Designing a minibinder against the minor tail protein

The target is the minor tail protein: MSTTVIRAIGELTPPPPEPVAVQIVEVHASRIELRAGDQTISVATLFSRGPSWVVDPSIPGVPPCPAFLVTNRSEAIDALTQVGHIYVAAKTGEIK

The starting binder is: SLEEAIAAAMEEYAGELEEILRENLRNFRRSLREARENGGSISQVEATAVRDTSRAVERFLKDNGVPDEVVYSVIDIMLEMLFALA

Computed backbone of the complex, before any changes:
């Protein structure tokens, strides 16, 4: 009698992973935030003279990274999405 | 109204906001001059000025209990002044 059948059943219905979730929230016309629950992780700020945004990619508790310009809202969201991927990886123990 | 709250915050904290603007304008002008002289990145200097000014205004106003929507609107005004005066 093989124990593989019992393990295979467990593998077919694993418990849901604990969520490490981030979201991008447009909190103001001039400000987009990457959040984990109520904590603000990183921000983008509209540059009032044009369509450009400034992304501050710094994550709390991580050595600061330089801020940088992007040319539109979509690029700001893409940049915050990438910060979010790094944050999630760090919280799941995949990177430091 | 939101417009009235923004005006009230600007009036109430005028001295402190003016000091933040003066410090960040001086830093911005200095950094622009250094980048031009040394072949540095103007866009990096601009990004830094926006981040630093926004952080300073946000921290100050939130520490004083100003509601978030008013804070972000005052930041817009401060950034407009920073770049107009630079």
């Amino acid at each position: 009698m093989s124990t593989t059948v019992i393990r295979a059943i467990g593998e077919l219905t694993p418990p849901p992973p604990e969520p490490v979730a981030v979201q991008i929230v447009e909190v103001h016309a001039s400000r987009i935030e990457l959040r984990a629950g109520d904590q603000t992780i990183s921000v983008a700020t509209l540059f009032s003279r044009g369509p450009s945004w400034v992304v501050d990619p710094s994550i709390p508790g991580v050595p600061p990274c330089p801020a940088f310009l992007v040319t539109n809202r979509s690029e700001a969201i893409d940049a915050l999405t990438q910060v979010g991927h790094i944050y999630v990886a760090a919280k799941t123990g995949e990177i430091k | 109204s939101l417009e009235e709250a923004i005006a009230a915050a600007m009036e109430e904290y005028a001295g402190e906001l003016e000091e933040i603007l003066r410090e960040n304008l001086r830093n911005f002008r200095r950094s622009l001059r250094e980048a031009r002289e040394n072949g540095g990145s103007i866009s990096q200097v601009e990004a830094t000025a926006v981040r630093d000014t926004s952080r300073a205004v946000e921290r100050f106003l939130k520490d004083n209990g100003v509601p978030d929507e008013v804070v972000y609107s005052v930041i817009d005004i401060m950034l407009e002044m920073l770049f107009a005066l630079a």

Every verdict on binding here is computed from the interface of a predicted structure, and nothing is measured.

Q: What happens when R51Y and R55Y are made together in the binder's second helix?

A: The design is predicted to bind far worse than the starting binder, which remains the reference, meaning the best design so far. Originally, R51 rests against target D56 and A67, and R55 forms a salt bridge with D56. With both tyrosines, the binder cannot be placed reliably. Losing positive charge beside an aspartate may matter, but the two effects cannot be separated here.

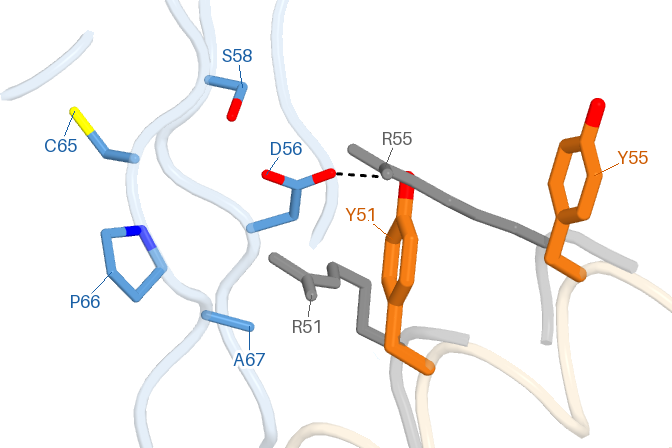
R51Y and R55Y, with old side chains gray, new ones orange, and target D56, S58, C65, P66 and A67 blue. Here and below, any dashes link polar atoms that lie close in one sampled model; the discussion ignores those that don't recur across predictions.

Q: What does D76E do in the binder's third helix?

A: Predicted binding is about the same, so the reference stays. D76 hydrogen-bonds to target S30, whereas the longer glutamate only grazes target H28 and S30. Binder K62 also comes near the similarly charged target R31. The S30 bond appears dispensable in this setting.

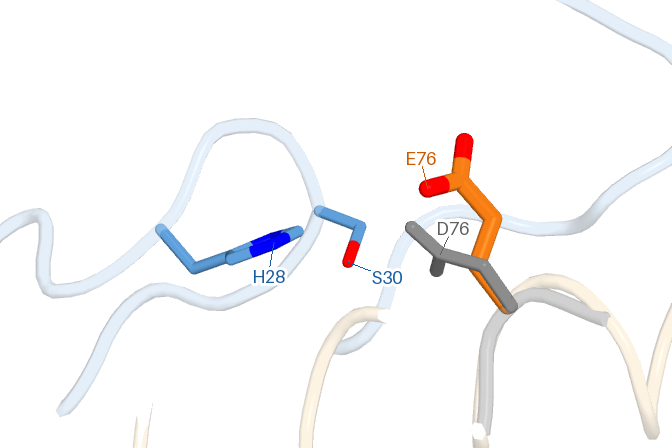
D76E beside target H28 and S30.

Q: How does R51Q fare in the second helix?

A: It is predicted to bind worse and is dropped. Glutamine keeps the packing against target D56 and A67 and adds a hydrogen bond to D56. That bond probably cannot replace arginine's charge or reach.

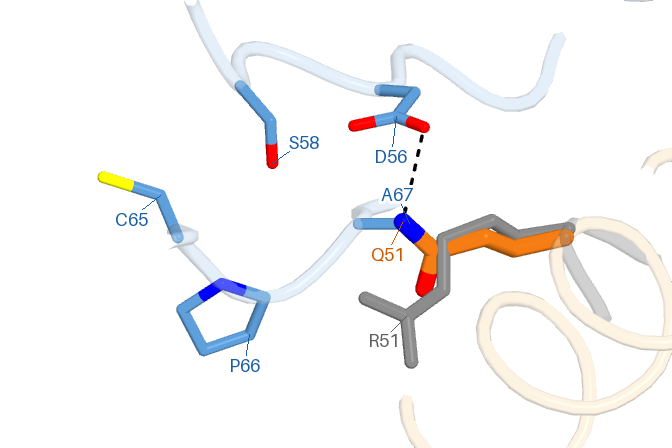
R51Q with target D56, S58, C65, P66 and A67.

Q: What about A47E, one helical turn away?

A: Far worse binding is predicted, and alanine stays. A47 nestles against target V54, A67 and F68, while the mutant has no dependable binding position. This hydrophobic patch likely offers little room for glutamate and nothing to offset its charge.

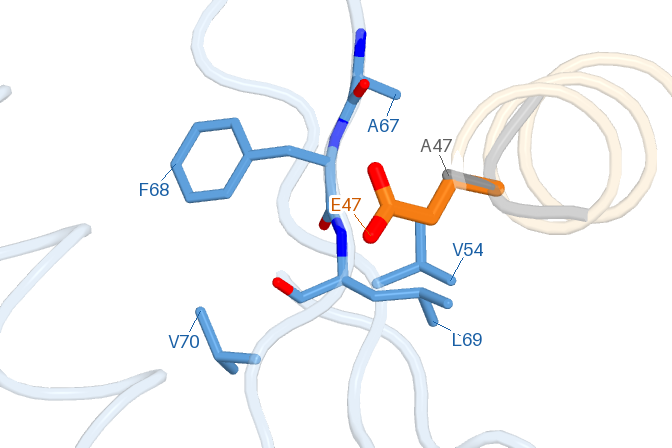
A47E overlaid on the reference pose, with target V54, A67, F68, L69 and V70.

Q: What follows from E58V, further along the second helix?

A: The design is predicted to bind better and becomes the reference. E58 forms a salt bridge with target R31 but also lies near the negative target E33. Valine only brushes R31, so relief from repulsion may outweigh the lost bridge. Elsewhere, binder R51 gains a hydrogen bond to the target's C65 backbone, and binder D76 replaces S73 as a hydrogen-bond partner of target H28.

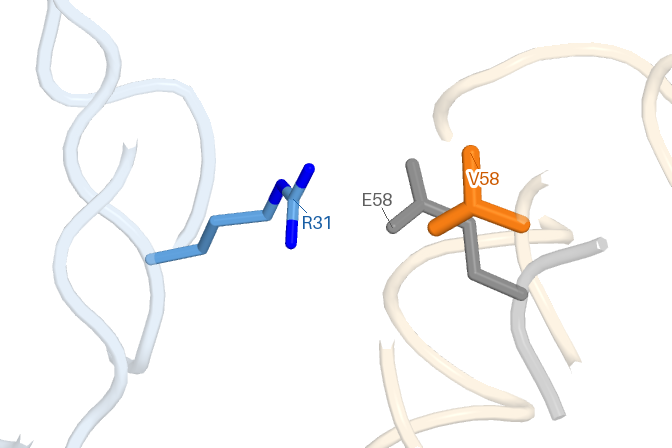
E58V beside target R31.

Q: How does S43K, also in the second helix, compare?

A: It is predicted to bind far worse and is set aside. Serine hardly reaches target L69, while lysine packs against it. Holding a charge beside leucine may be costly, though the contacts alone do not explain so large a drop.

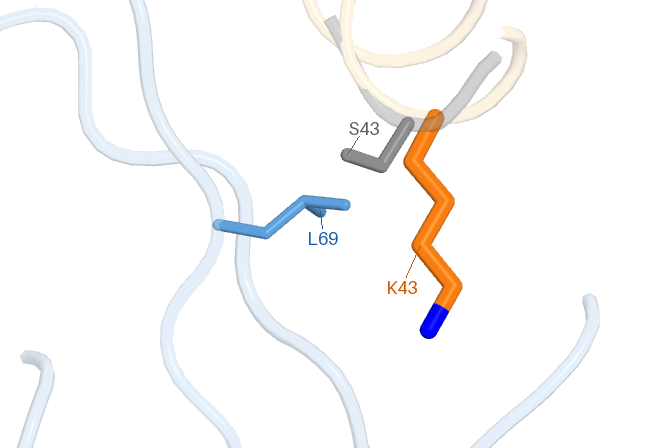
S43K beside target L69.

Q: What does R51Y do alone?

A: Predicted binding is far worse, leaving the reference unchanged. Arginine lies against target D56 and A67 and bonds to the C65 backbone, but with tyrosine no trustworthy complex emerges. Together with R51Q, this suggests that the site favors a long, flexible, positive side chain.

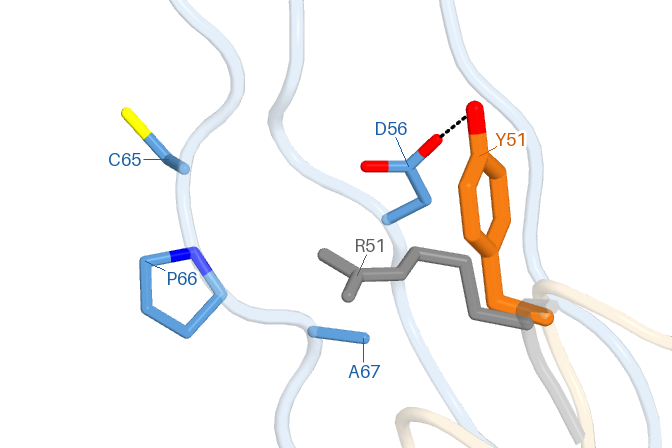
R51Y with target D56, C65, P66 and A67.

Q: What is the effect of E46Q in the second helix?

A: This design is predicted to bind far better, so Q46 joins V58 in the reference. Both side chains lie against target F47, and glutamine keeps roughly the same shape without the charge. A neutral amide is plausibly easier to shield from water beside an aromatic ring. The gain comes even though binder Y72 loses its hydrogen bond to target E33.

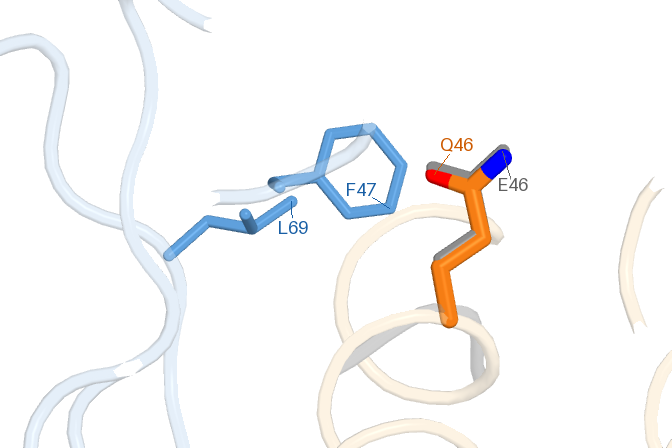
E46Q with target F47 and L69.

Q: How does the third helix respond to D76P?

A: The prediction is for far worse binding, and aspartate is retained. In the reference, D76 hydrogen-bonds to target H28 and S30, whereas the mutant's placement is uncertain. Since glutamate was tolerated earlier, proline's tendency to disrupt helices may matter more than the missing bonds.

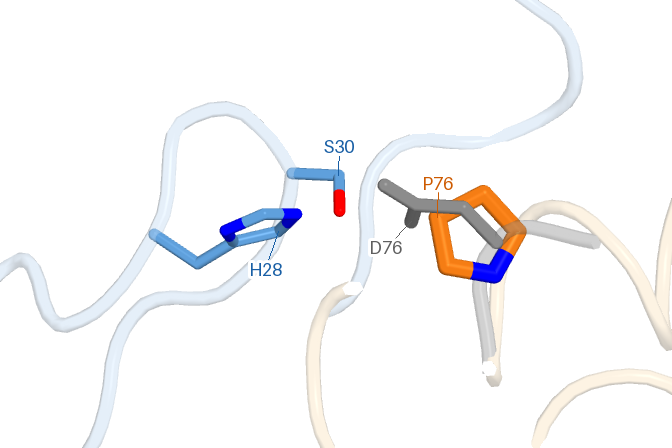
D76P overlaid on the reference pose, with target H28 and S30.

Q: What if that helix takes Y72W and L79F together?

A: The pair is predicted to bind far worse and is discarded. Tryptophan contacts target V27, H28 and R31, as tyrosine does. Phenylalanine presses on target T45, which leucine only skims, and binder S54 gains a hydrogen bond to target R31. These contacts do not explain the loss, and neither mutation can be singled out.

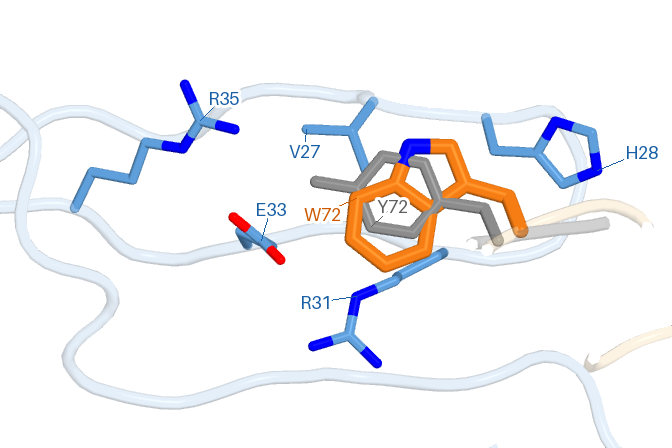
Y72W with target V27, H28, R31, E33 and R35.

Q: What comes of combining Q46Y with Y72N?

A: Binding is predicted to be far worse, so neither is kept. In the reference, Q46 meets target F47, and Y72 covers target V27, H28 and R31. The mutant has no convincing docked arrangement. Added bulk at binder position 46, the lost ring at 72, or both could be responsible.

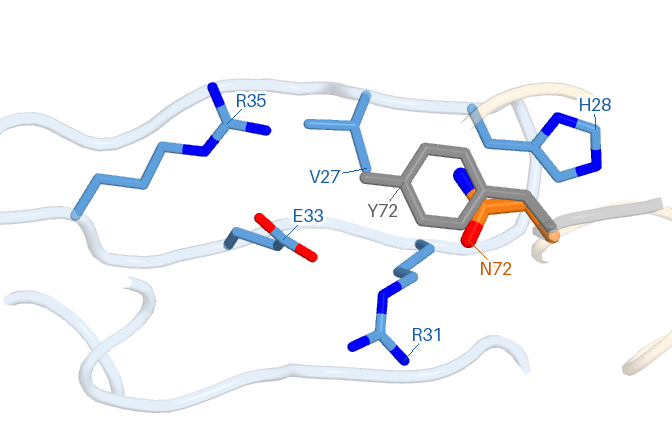
Y72N overlaid on the reference pose, with target V27, H28, R31, E33 and R35.

Q: How does N27E in the first helix fare alongside the reversal V58E?

A: The design is predicted to bind worse, and the reference holds. Binder position 27 makes no lasting target contact either way. E58 regains its salt bridge to target R31 and its proximity to target E33, while binder K62 approaches R31. Hydrogen bonds return from binder Y72 to target E33 and from binder S73 to target H28, but those from binder R55 to target S58 and binder D76 to target H28 disappear. The result agrees with the earlier preference for valine, although N27E may contribute.

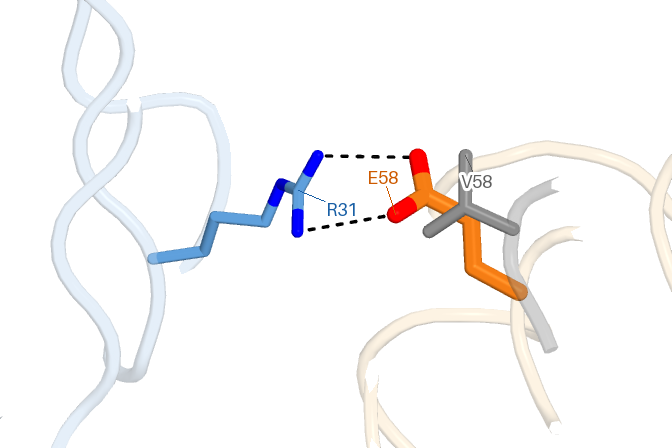
V58E beside target R31.

Q: What does S31G change in the first helix?

A: Predicted binding is essentially unchanged, and the mutation is not adopted. Neither serine nor glycine consistently touches the target, which probably explains the indifference.

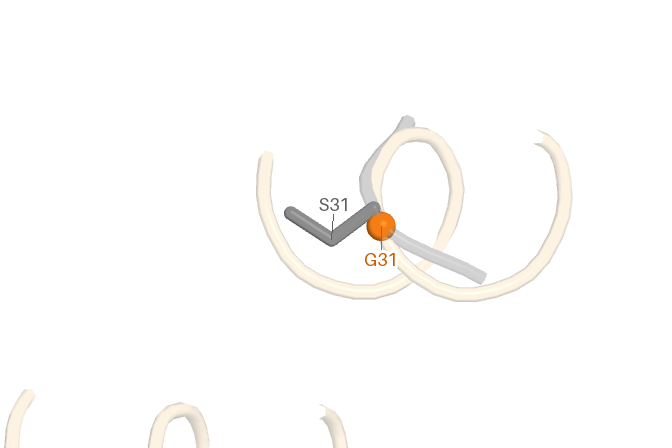
S31G, with no target residue close enough to draw.

Q: What about Q44E in the second helix?

A: It is predicted to bind far worse, so glutamine stays. Q44 hydrogen-bonds to the backbone of target A67, while the mutant cannot be positioned with confidence. Glutamine can donate a hydrogen bond to a backbone carbonyl and charged glutamate cannot, which is a likely explanation.

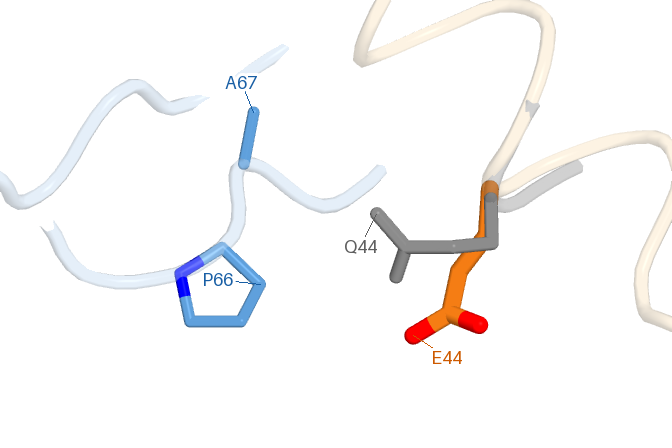
Q44E overlaid on the reference pose, with target P66 and A67.

Q: How do A47V and V58A behave together?

A: They are predicted to make binding far worse and are not carried forward. V47 keeps alanine's contacts with target V54, A67 and F68 and adds L69. A58, like valine, scarcely meets target R31. Binder R51 and K62 gain salt bridges to target D56 and E33 respectively, though K62 also nears the positive R31. Crowding at binder position 47 is a possible cause, but this design does not isolate it.

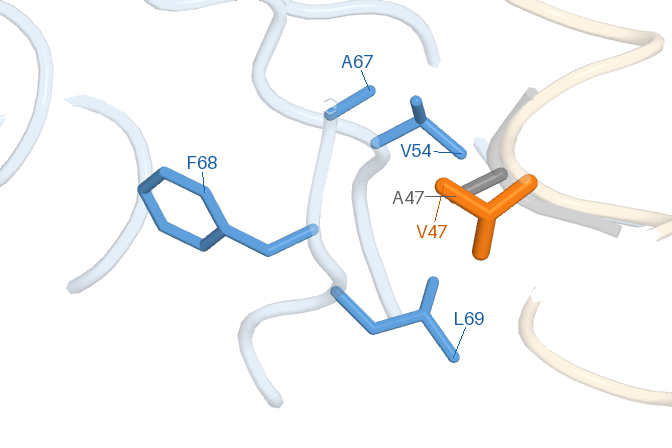
A47V with target V54, A67, F68 and L69.

Q: What results from F28L in the first helix plus M81R in the third?

A: The design is predicted to bind better, and both mutations enter the reference. Neither position has a persistent target contact before or after, so direct contacts offer no explanation. An effect on the binder's own packing or charge is possible, and the credit cannot be divided.

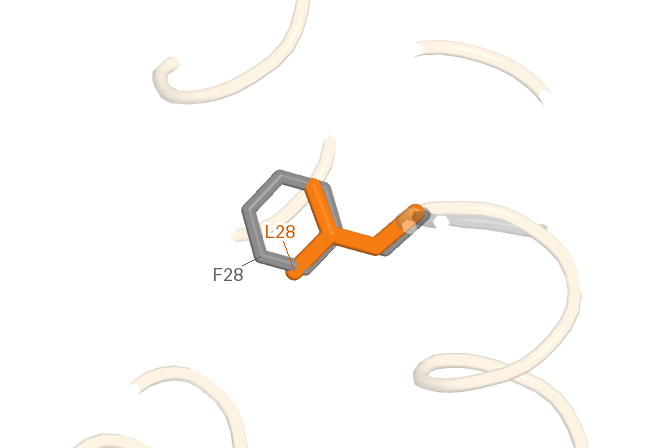
F28L, with no target residue close enough to draw.

Q: What happens with A47Y and R55Y?

A: Far worse binding is predicted, and the reference stands. A47 fits against target V54, A67 and F68, while R55 forms a salt bridge with target D56 and a hydrogen bond with target S58. The mutant yields no reliable complex, perhaps because one ring crowds the hydrophobic patch or the other removes a charge pairing.

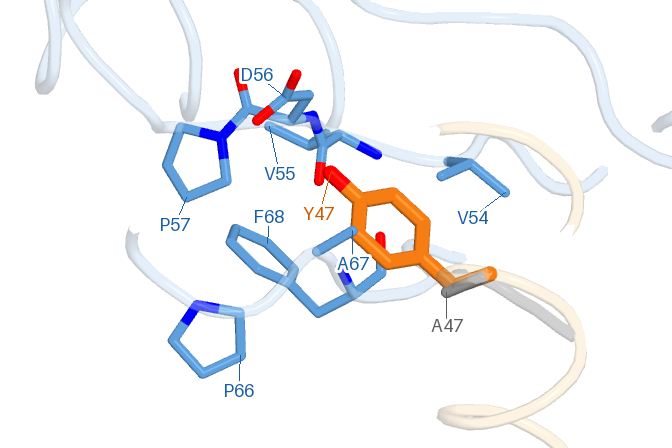
A47Y overlaid on the reference pose, with target residues including V54, D56, A67 and F68.

Q: How does A47M fare with R51Y?

A: The design is predicted to bind far worse and is not kept. Its placement is too uncertain to tell what becomes of A47's hydrophobic contacts or R51's contacts with target D56, C65 and A67. R51Y alone was already very damaging in an earlier design, so this says little about methionine.

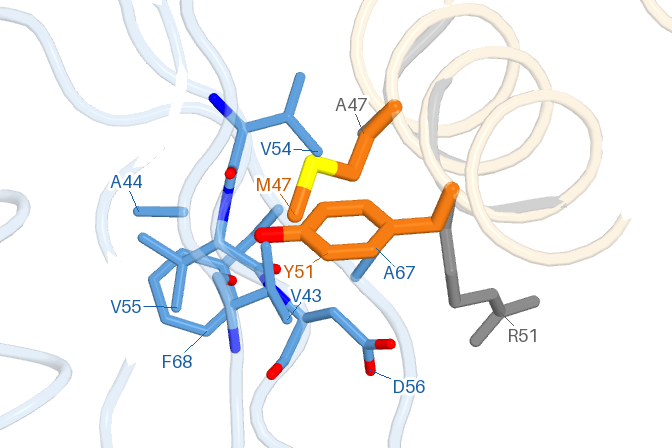
A47M and R51Y overlaid on the reference pose, with target residues including V54, D56, A67 and F68.

The best design carries F28L, E46Q, E58V and M81R. It has a confidently modelled interface and is predicted to bind far better than the starting binder.

Its sequence is: SLEEAIAAAMEEYAGELEEILRENLRNLRRSLREARENGGSISQVQATAVRDTSRAVVRFLKDNGVPDEVVYSVIDIMLERLFALA

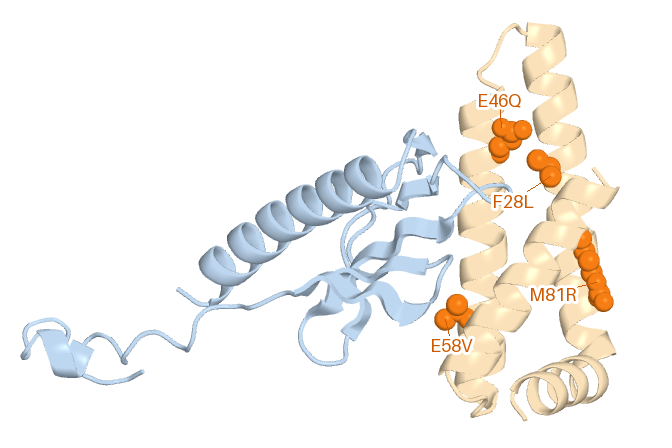
The final complex, with the target pale blue, the binder pale orange, and side chains that differ from the start as orange spheres.

Against this target, the predictions favor a second helix with a hydrogen-bond donor, Q44, at the target's A67 backbone, a neutral Q46 against target F47, and a small A47 against target V54, A67 and F68. They favor arginine at binder position 51 near target D56, and uncharged valine over glutamate at 58 near target R31 and E33. Binder R55 pairs with target D56, and binder Y72 covers target V27, H28 and R31, though neither is tested alone. Binder D76 bonds to target H28 and S30, with some apparent tolerance for glutamate. The untested binder residues V50 and F83 add hydrophobic contact with target F47, and binder E80 forms a salt bridge with target R49.

The predictions argue against glutamate at binder positions 44, 46, 47 and 58, lysine at 43, glutamine or tyrosine at 51, proline at 76, and probably extra bulk at 47. They appear to reward size and charge suited to each patch more than simply adding contacts.